# Designing a minibinder against glutathione S-transferase

The target is a glutathione S-transferase from Beijerinckiaceae.

Target sequence: MMILHDYILSSDCYKVRLLIAMLGLKVELRKINVFPGHELDSLAFRLLNPLGRIPVLEDDELVLREPGAILTYLSLRHGPPNTWLPDDPARHAEVVLWLEFASRELEPVSRLRFDAITGVGPAPAGDVEKTHAALAVLEDHLAALEITGADWLVGNAPTLADLAVFAPVALAPDAEIPLDTYPAIWRWIGRVKTLPGFIVMPGVMPSLVGVV

Starting minibinder: MSKKERIKKLEEELLKELFEIFGDNDDSDEISIQFLMLYYRTKRAALEGGFSPEEARQIFKKAQKEFNEKYKN

Structure prediction before any mutation:
């Protein structure tokens, strides 16, 4: 039995929920009172994850933290082979590259969003500038791919890279980071929303083309 | 009513709403969702009331800070 320790507003949890839905997996979502109860600071939660962070996945005896590690595990253990995580070493490394990008370079926008919604902050100085720098890197990558007719961050099909990067980027407007100056990102967001099994969360609007 | 008085009134109304959301809900996910919805409504209402985006952010931020301080105590 799988359990995901989850917070409804977390982009890191959302990327995992996206993969769970796209794989059709049965996972119990266990709510953590991140706000206003500060449950991540509790002794009980720190025994589960000593870093006091969410998501955390339990799969029988396995307790796994870090969203990129969780995505990797779910894809390898429960997903179709050579799909969300390619077998080819170069493509596989490129997915890992974007998982690290999401974890490191997009964390500032998630901090800004949480601060904006809850006032539990302030977000560190420079997070706005860091966010725009990360979005510029992503925009340039996607724009170059569009010239060659490619639709996804790695290879010719969606991978964990797209899910991990999509979650914080799609929520950036809540952090007062508009996406109108990033047209390739905006088009890519629209493409991700068309994927079979796509689900929304608070702050992510459904695709208008797919809404009937 | 002066602009300064309008700002203070809105800040007081927001603080009241934040405590009502907290007091009316036992589900922490619902509290988080309602804070997000109040954030969206506040931005829209402030802009419609003639406040700049920056003024709207500061009004909401001040109410949030006071809520978080009182909840902590």
């Amino acid at each position: 039995m799988m359990i995901l320790h989850d917070y409804i507003l977390s982009s890191d949890c959302y990327k995992v929920r996206l993969l769970i839905a796209m794989l059709g997996l049965k996972v119990e979502l266990r709510k953590i009172n991140v706000f206003p109860g500060h449950e991540l600071d509790s002794l009980a939660f720190r025994l589960l994850n000593p870093l006091g962070r969410i998501p955390v996945l339990e799969d029988d005896e396995l307790v796994l933290r870090e969203p990129g590690a969780i995505l990797t595990y779910l894809s390898l253990r429960h997903g179709p082979p050579n799909t969300w995580l390619p077998d080819d070493p170069a493509r596989h490394a490129e997915v890992v590259l974007w998982l690290e990008f999401a974890s490191r370079e997009l964390e500032p926008v998630s901090r800004l969003r949480f601060d904006a919604i809850t006032g539990v902050g302030p977000a560190p100085a420079g997070d706005v500038e860091k966010t725009h720098a990360a979005l510029a890197v992503l925009e340039d990558h996607l724009a170059a791919l569009e010239i060659t007719g490619a639709d996804w961050l790695v290879g010719n099909a969606p991978t964990l890279a797209d899910l991990a990067v999509f979650a914080p980027v799609a929520l950036a407007p809540d952090a007062e980071i508009p996406l109108d100056t990033y047209p390739a990102i905006w088009r890519w967001i629209g493409r991700v929303k068309t994927l079979p099994g796509f689900i929304v969360m608070p702050g992510v609007m459904p695709s208008l083309v797919g809404v009937v | 009513m002066s602009k300064k008085e309008r700002i203070k009134k809105l800040e007081e109304e927001l603080l009241k709403e934040l405590f009502e959301i907290f007091g009316d809900n036992d589900d922490s996910d619902e509290i988080s969702i309602q804070f997000l919805m109040l954030y969206y409504r506040t931005k829209r209402a402030a802009l419609e009331g003639g406040f700049s985006p920056e003024e709207a952010r500061q009004i909401f931020k001040k109410a949030q800070k006071e809520f978080n301080e009182k909840y902590k105590n």

All structures and binding effects described here come from computational prediction rather than measurement.

## Helix 3 and the start of helix 2

The first variant carries Y71L, in the binder's helix 3, where the tyrosine rests against target P36. Predicted binding improves, and Y71L is carried forward in the running best. The leucine only grazes P36, so the contacts do not explain the gain, though they suggest that an aromatic ring is unnecessary here.

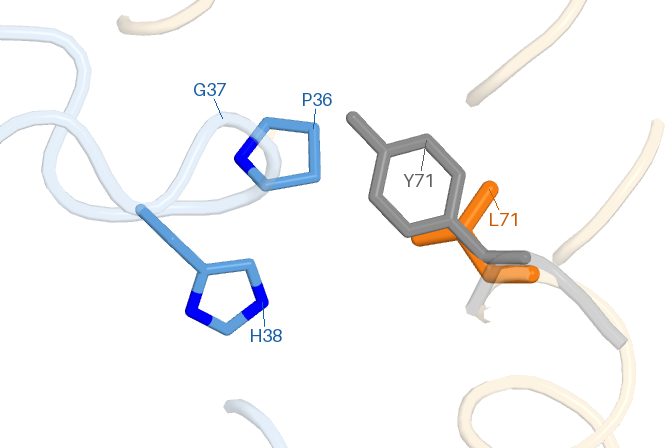
Y71L beside target P36, G37 and H38, with the old side chain in gray, the new one in orange and target residues in blue. These views use one predicted model apiece and draw its polar contacts as dashes; the text follows the consensus of the predictions, so the two can differ.

Q64R replaces a helix 3 glutamine that hydrogen-bonds to the backbone of target A116 and I117 and lies against G119. This variant is predicted to bind more weakly than the running best. Arginine shifts the hydrogen bonds to the backbone of target D115 and A116, and touches A116, T118 and G119. Glutamine's shorter, neutral side chain may be a closer match for this stretch of backbone.

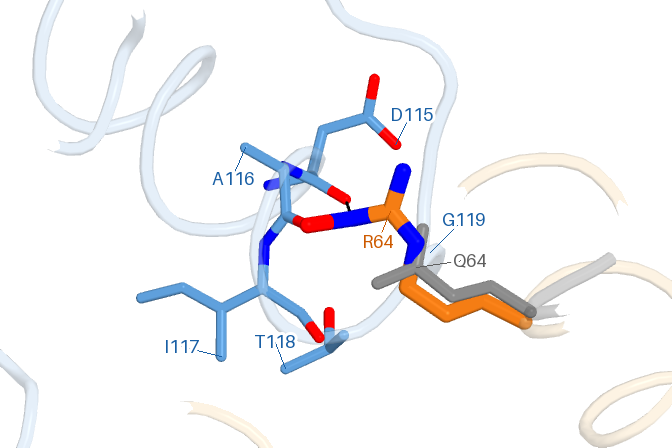
Q64R with target residues D115 through G119.

S28Y+Q64Y changes both that glutamine and a helix 2 serine that sits against target N33. On this prediction, the pair would make binding much weaker. Y28 still meets N33, while Y64 lies against target T118 and G119 without the glutamine's hydrogen bonds. Binder Y39 gains contact with target I117, but binder N68 loses its bond to the T118 backbone. The missing bonds are a plausible cause, although either mutation could be responsible.

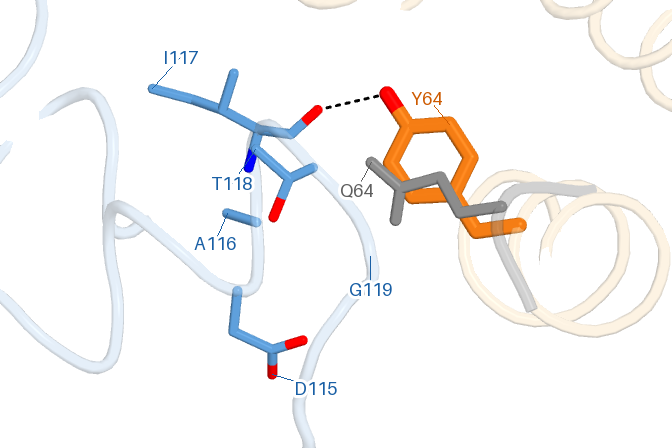
Q64Y with target residues D115 through G119.

S28G+M37N removes the serine side chain next to target N33 and replaces a helix 2 methionine with no consistent target contact. The modelled variant performs on a par with the running best, and neither mutation is kept. G28 only brushes target N33, F35 and P36, and N37 makes no lasting contact. Unless their effects cancel, neither original side chain seems to contribute much.

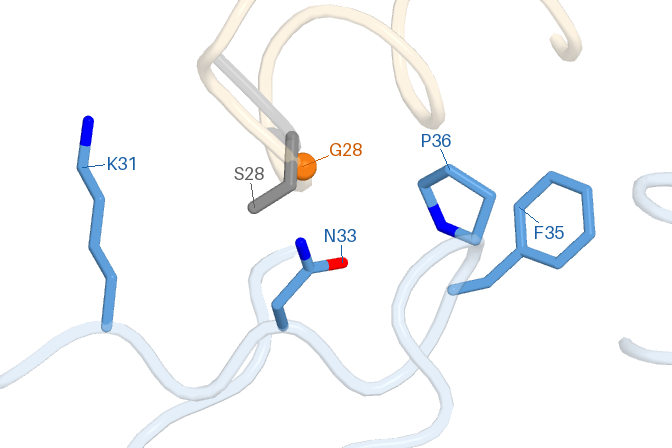
S28G with target K31, N33, F35 and P36.

I33L+Q64R alters a helix 2 isoleucine that touches target I8, along with the glutamine bonded to the target's A116 and I117 backbone. The computed verdict is detrimental. L33 trades I8 for target P202, R64 again bonds to the D115 and A116 backbone, and binder Y39 picks up target I117. Q64R is unfavorable alone, so it could account for the loss. I33L evidently does not rescue it, but its own effect is unknown.

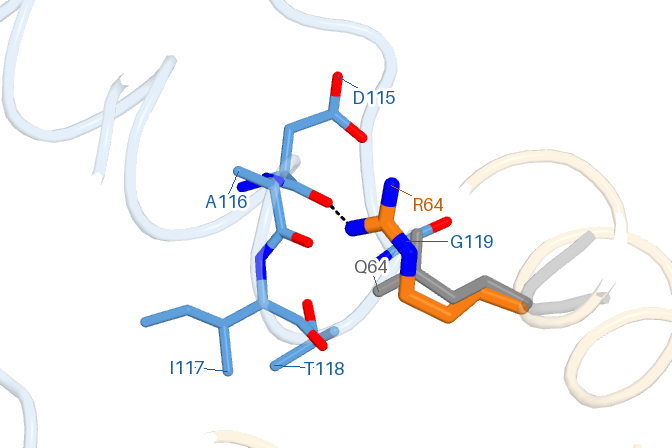
Q64R, from the I33L+Q64R variant, with target residues D115 through G119.

## Around target A116 and E176

Y39V+Q64E pairs another replacement of that glutamine with a change in helix 2. There, binder Y39 rests on target A116 and D174 and hydrogen-bonds to the D174 backbone and to E176. The predictions make this a large loss for binding. No reliable bound arrangement emerges, so new contacts cannot be read. Valine is short and poorly suited to helices, while glutamate cannot donate hydrogen bonds to backbone carbonyls as glutamine can. Either could matter.

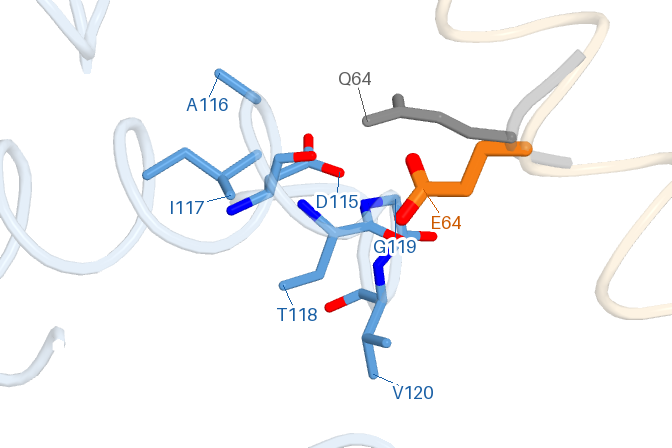
Q64E, with the variant laid onto the earlier design's pose, beside target residues D115 through V120.

R57F replaces a helix 3 arginine that lies against target E176. Predicted binding remains comparable, and the running best keeps its arginine. The phenylalanine touches both target A116 and E176. Its extra nonpolar contact may offset the loss of a positive charge beside the glutamate.

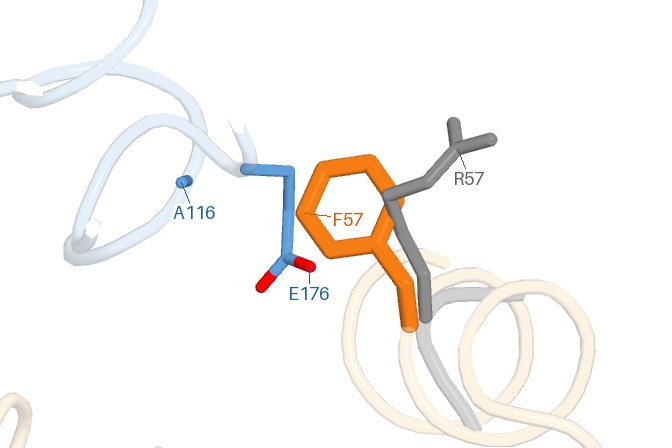
R57F with target A116 and E176.

Y39L, made alone, removes the binder's ring from target A116 and D174, together with its hydrogen bonds to D174 and E176. The variant is expected to bind neither more strongly nor more weakly, and it is not adopted. Leucine settles against target A116 and I117. Burying these nonpolar side chains may make up for the lost polar contacts.

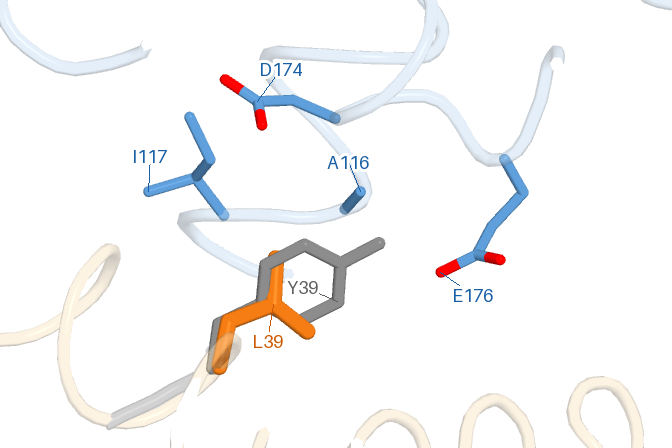
Y39L with target A116, I117, D174 and E176.

## The target-facing side of helix 2

D29F replaces a binder aspartate that sits against target I8 and K31. On this prediction, it would weaken binding sharply. The model no longer places the binder with confidence. A bulky, nonpolar ring may be hard to accommodate where a small polar group lies beside the target's lysine.

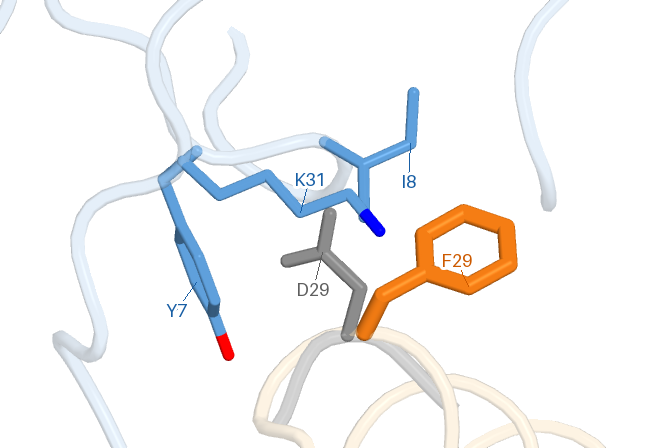
D29F with target Y7, I8 and K31.

K43I changes a binder lysine that, in the running best, only skims target P173 and E176. The isoleucine form is predicted to perform far worse, with no dependable binding position. Such light contacts do not explain so large an effect. However, K43 forms a salt bridge with E176 in the starting model, so its charge may matter near this acidic patch.

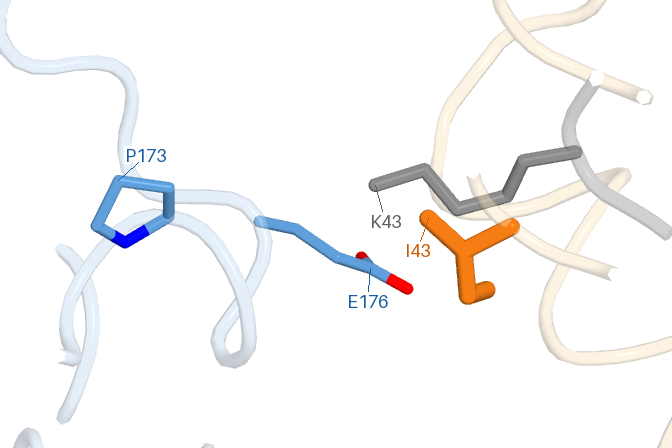
K43I with target P173 and E176.

D29N swaps the aspartate beside target I8 and K31 for its neutral amide counterpart. The computed effect is inconsequential, and D29 stays. Asparagine keeps both contacts. Together with D29F, this suggests that small size and polarity matter more here than negative charge.

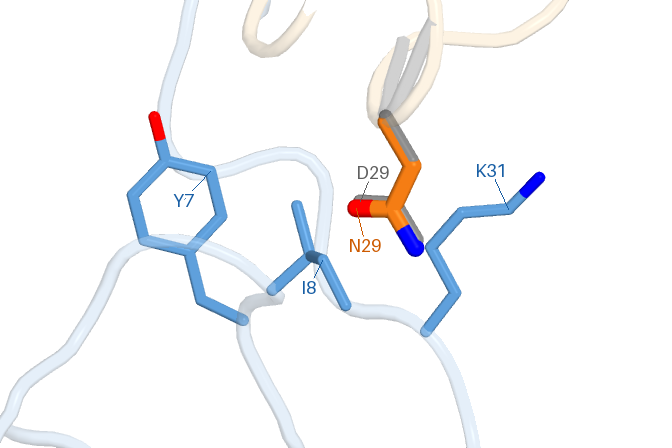
D29N with target Y7, I8 and K31.

Y39F takes just the hydroxyl from the binder tyrosine that touches target A116 and D174 and hydrogen-bonds to D174 and E176. As modelled, this is a loss for binding. The ring still meets A116 and D174, but both hydrogen bonds disappear. Binder Y40 gains contact with target V204, while binder L36 loses target P202. Since leucine is tolerated at position 39, the hydroxyl cannot be indispensable. More likely, phenylalanine leaves a nonpolar ring against an aspartate without gaining leucine's compensating contact with I117.

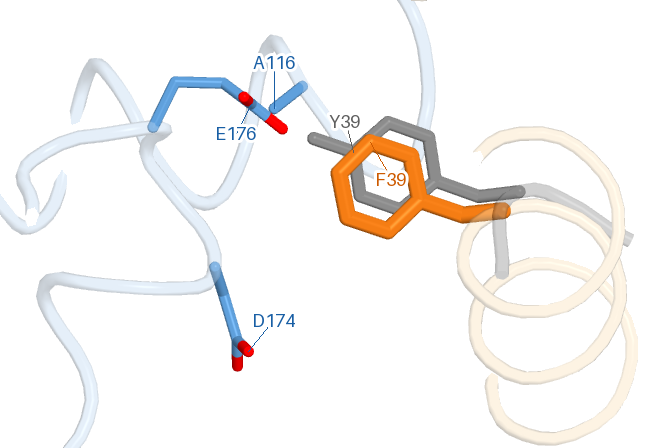
Y39F with target A116, D174 and E176.

## Contacts with the target's loops

F35Y+R57E adds a hydroxyl to binder F35, which rests against the target's own F35, and reverses the charge of the binder arginine beside target E176. Predicted binding deteriorates severely. No trustworthy complex is obtained. Glutamate might repel E176, a problem that neutral phenylalanine at position 57 avoids, or the new hydroxyl might fit poorly among nonpolar neighbors. This variant cannot separate the two possibilities.

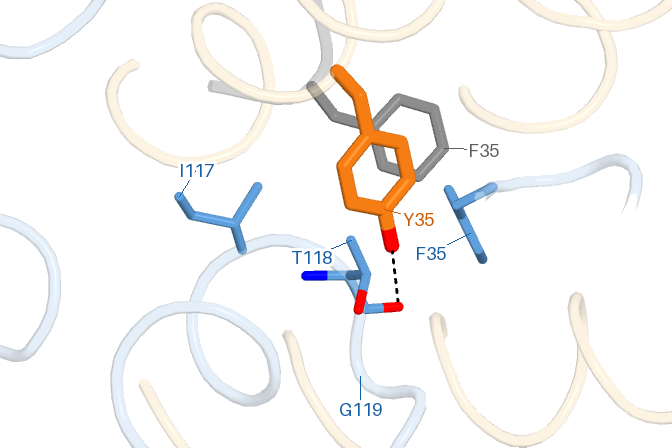
F35Y in the binder, with target F35, I117, T118 and G119.

R57F+N68Y replaces the arginine beside target E176 and a helix 3 asparagine that hydrogen-bonds to the backbone of target T118 and G119. This variant is the stronger predicted binder and becomes the running best, with both mutations carried forward.

F57 again touches target A116 and E176. Y68 keeps a hydrogen bond to the T118 backbone and, though it loses the one to G119, lies against both residues. Binder F35 now also reaches target I117 and T118, and binder K61 bonds to the target's D115 backbone. Because R57F alone makes little difference, the gain points to N68Y, at least in the presence of F57. The tyrosine probably helps by covering more of the loop while retaining a polar anchor.

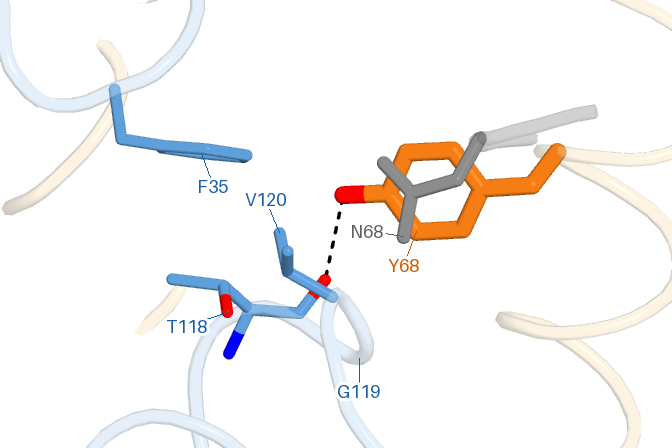
N68Y with target F35, T118, G119 and V120.

D29N is now made in this new background, where binder D29 touches target I8 and K31 and also forms a salt bridge with K31. On this prediction, binding would be no different, so the aspartate is retained. N29 preserves both contacts without the salt bridge, which again suggests that the charge adds little.

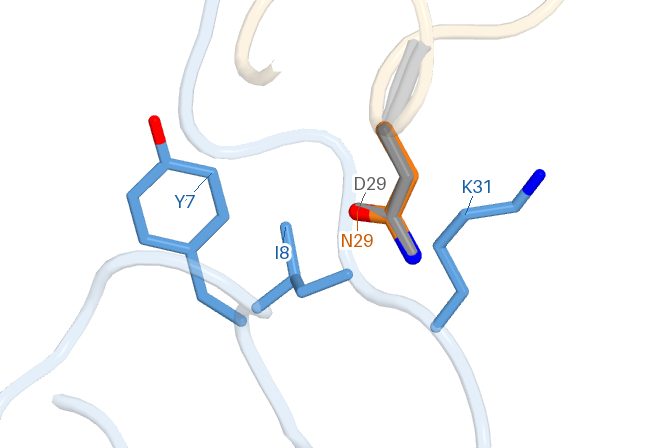
D29N with target Y7, I8 and K31.

## What this target wants from a binder

The best design overall is R57F+N68Y+Y71L. It has a confidently modelled interface and is predicted to bind better than the starting minibinder.

Final sequence: MSKKERIKKLEEELLKELFEIFGDNDDSDEISIQFLMLYYRTKRAALEGGFSPEEAFQIFKKAQKEFYEKLKN

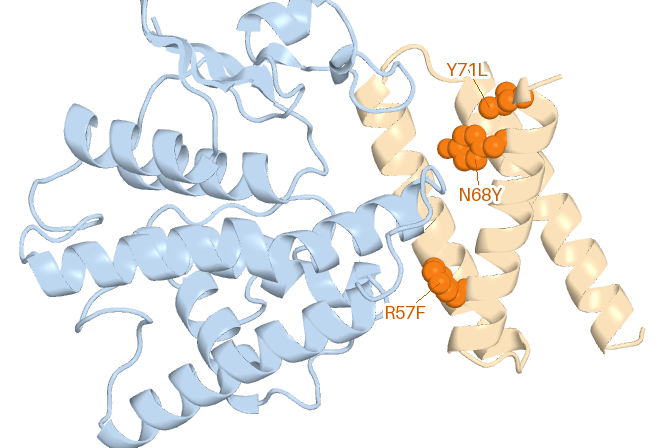
The whole final complex, with the target in pale blue, the binder in pale orange and the side chains that differ from the start as orange spheres.

In the model, helix 2 supplies the nonpolar center of the interface. Binder F35 meets target F35, I117 and T118, binder L36 meets target I117 and P202, and binder I33 meets target I8. Binder F22 and I31 cover target P36. Polar links run from binder D27, S32, Y40 and K61 to target K31, Y7, D174 and D115, respectively. None of these binder positions is varied alone, so their importance is inferred from the structure.

Along the target's D115–G119 stretch, the predictions favor side chains that hydrogen-bond to the backbone: glutamine at binder position 64 and tyrosine at 68, the latter alongside F57. Leucine is preferred to tyrosine at 71. Near the target's acidic D174 and E176, they favor lysine at binder position 43 and either tyrosine or leucine at 39, while 57 accepts arginine or phenylalanine. Beside target I8 and K31, they favor a small polar residue at binder position 29, charged or not.

The predictions argue against phenylalanine at 29 or 39, isoleucine at 43 and arginine at 64. Every variant that replaces Q64 fares worse. S28Y+Q64Y, Y39V+Q64E and F35Y+R57E are strongly disfavored as pairs, with the share of each mutation unresolved.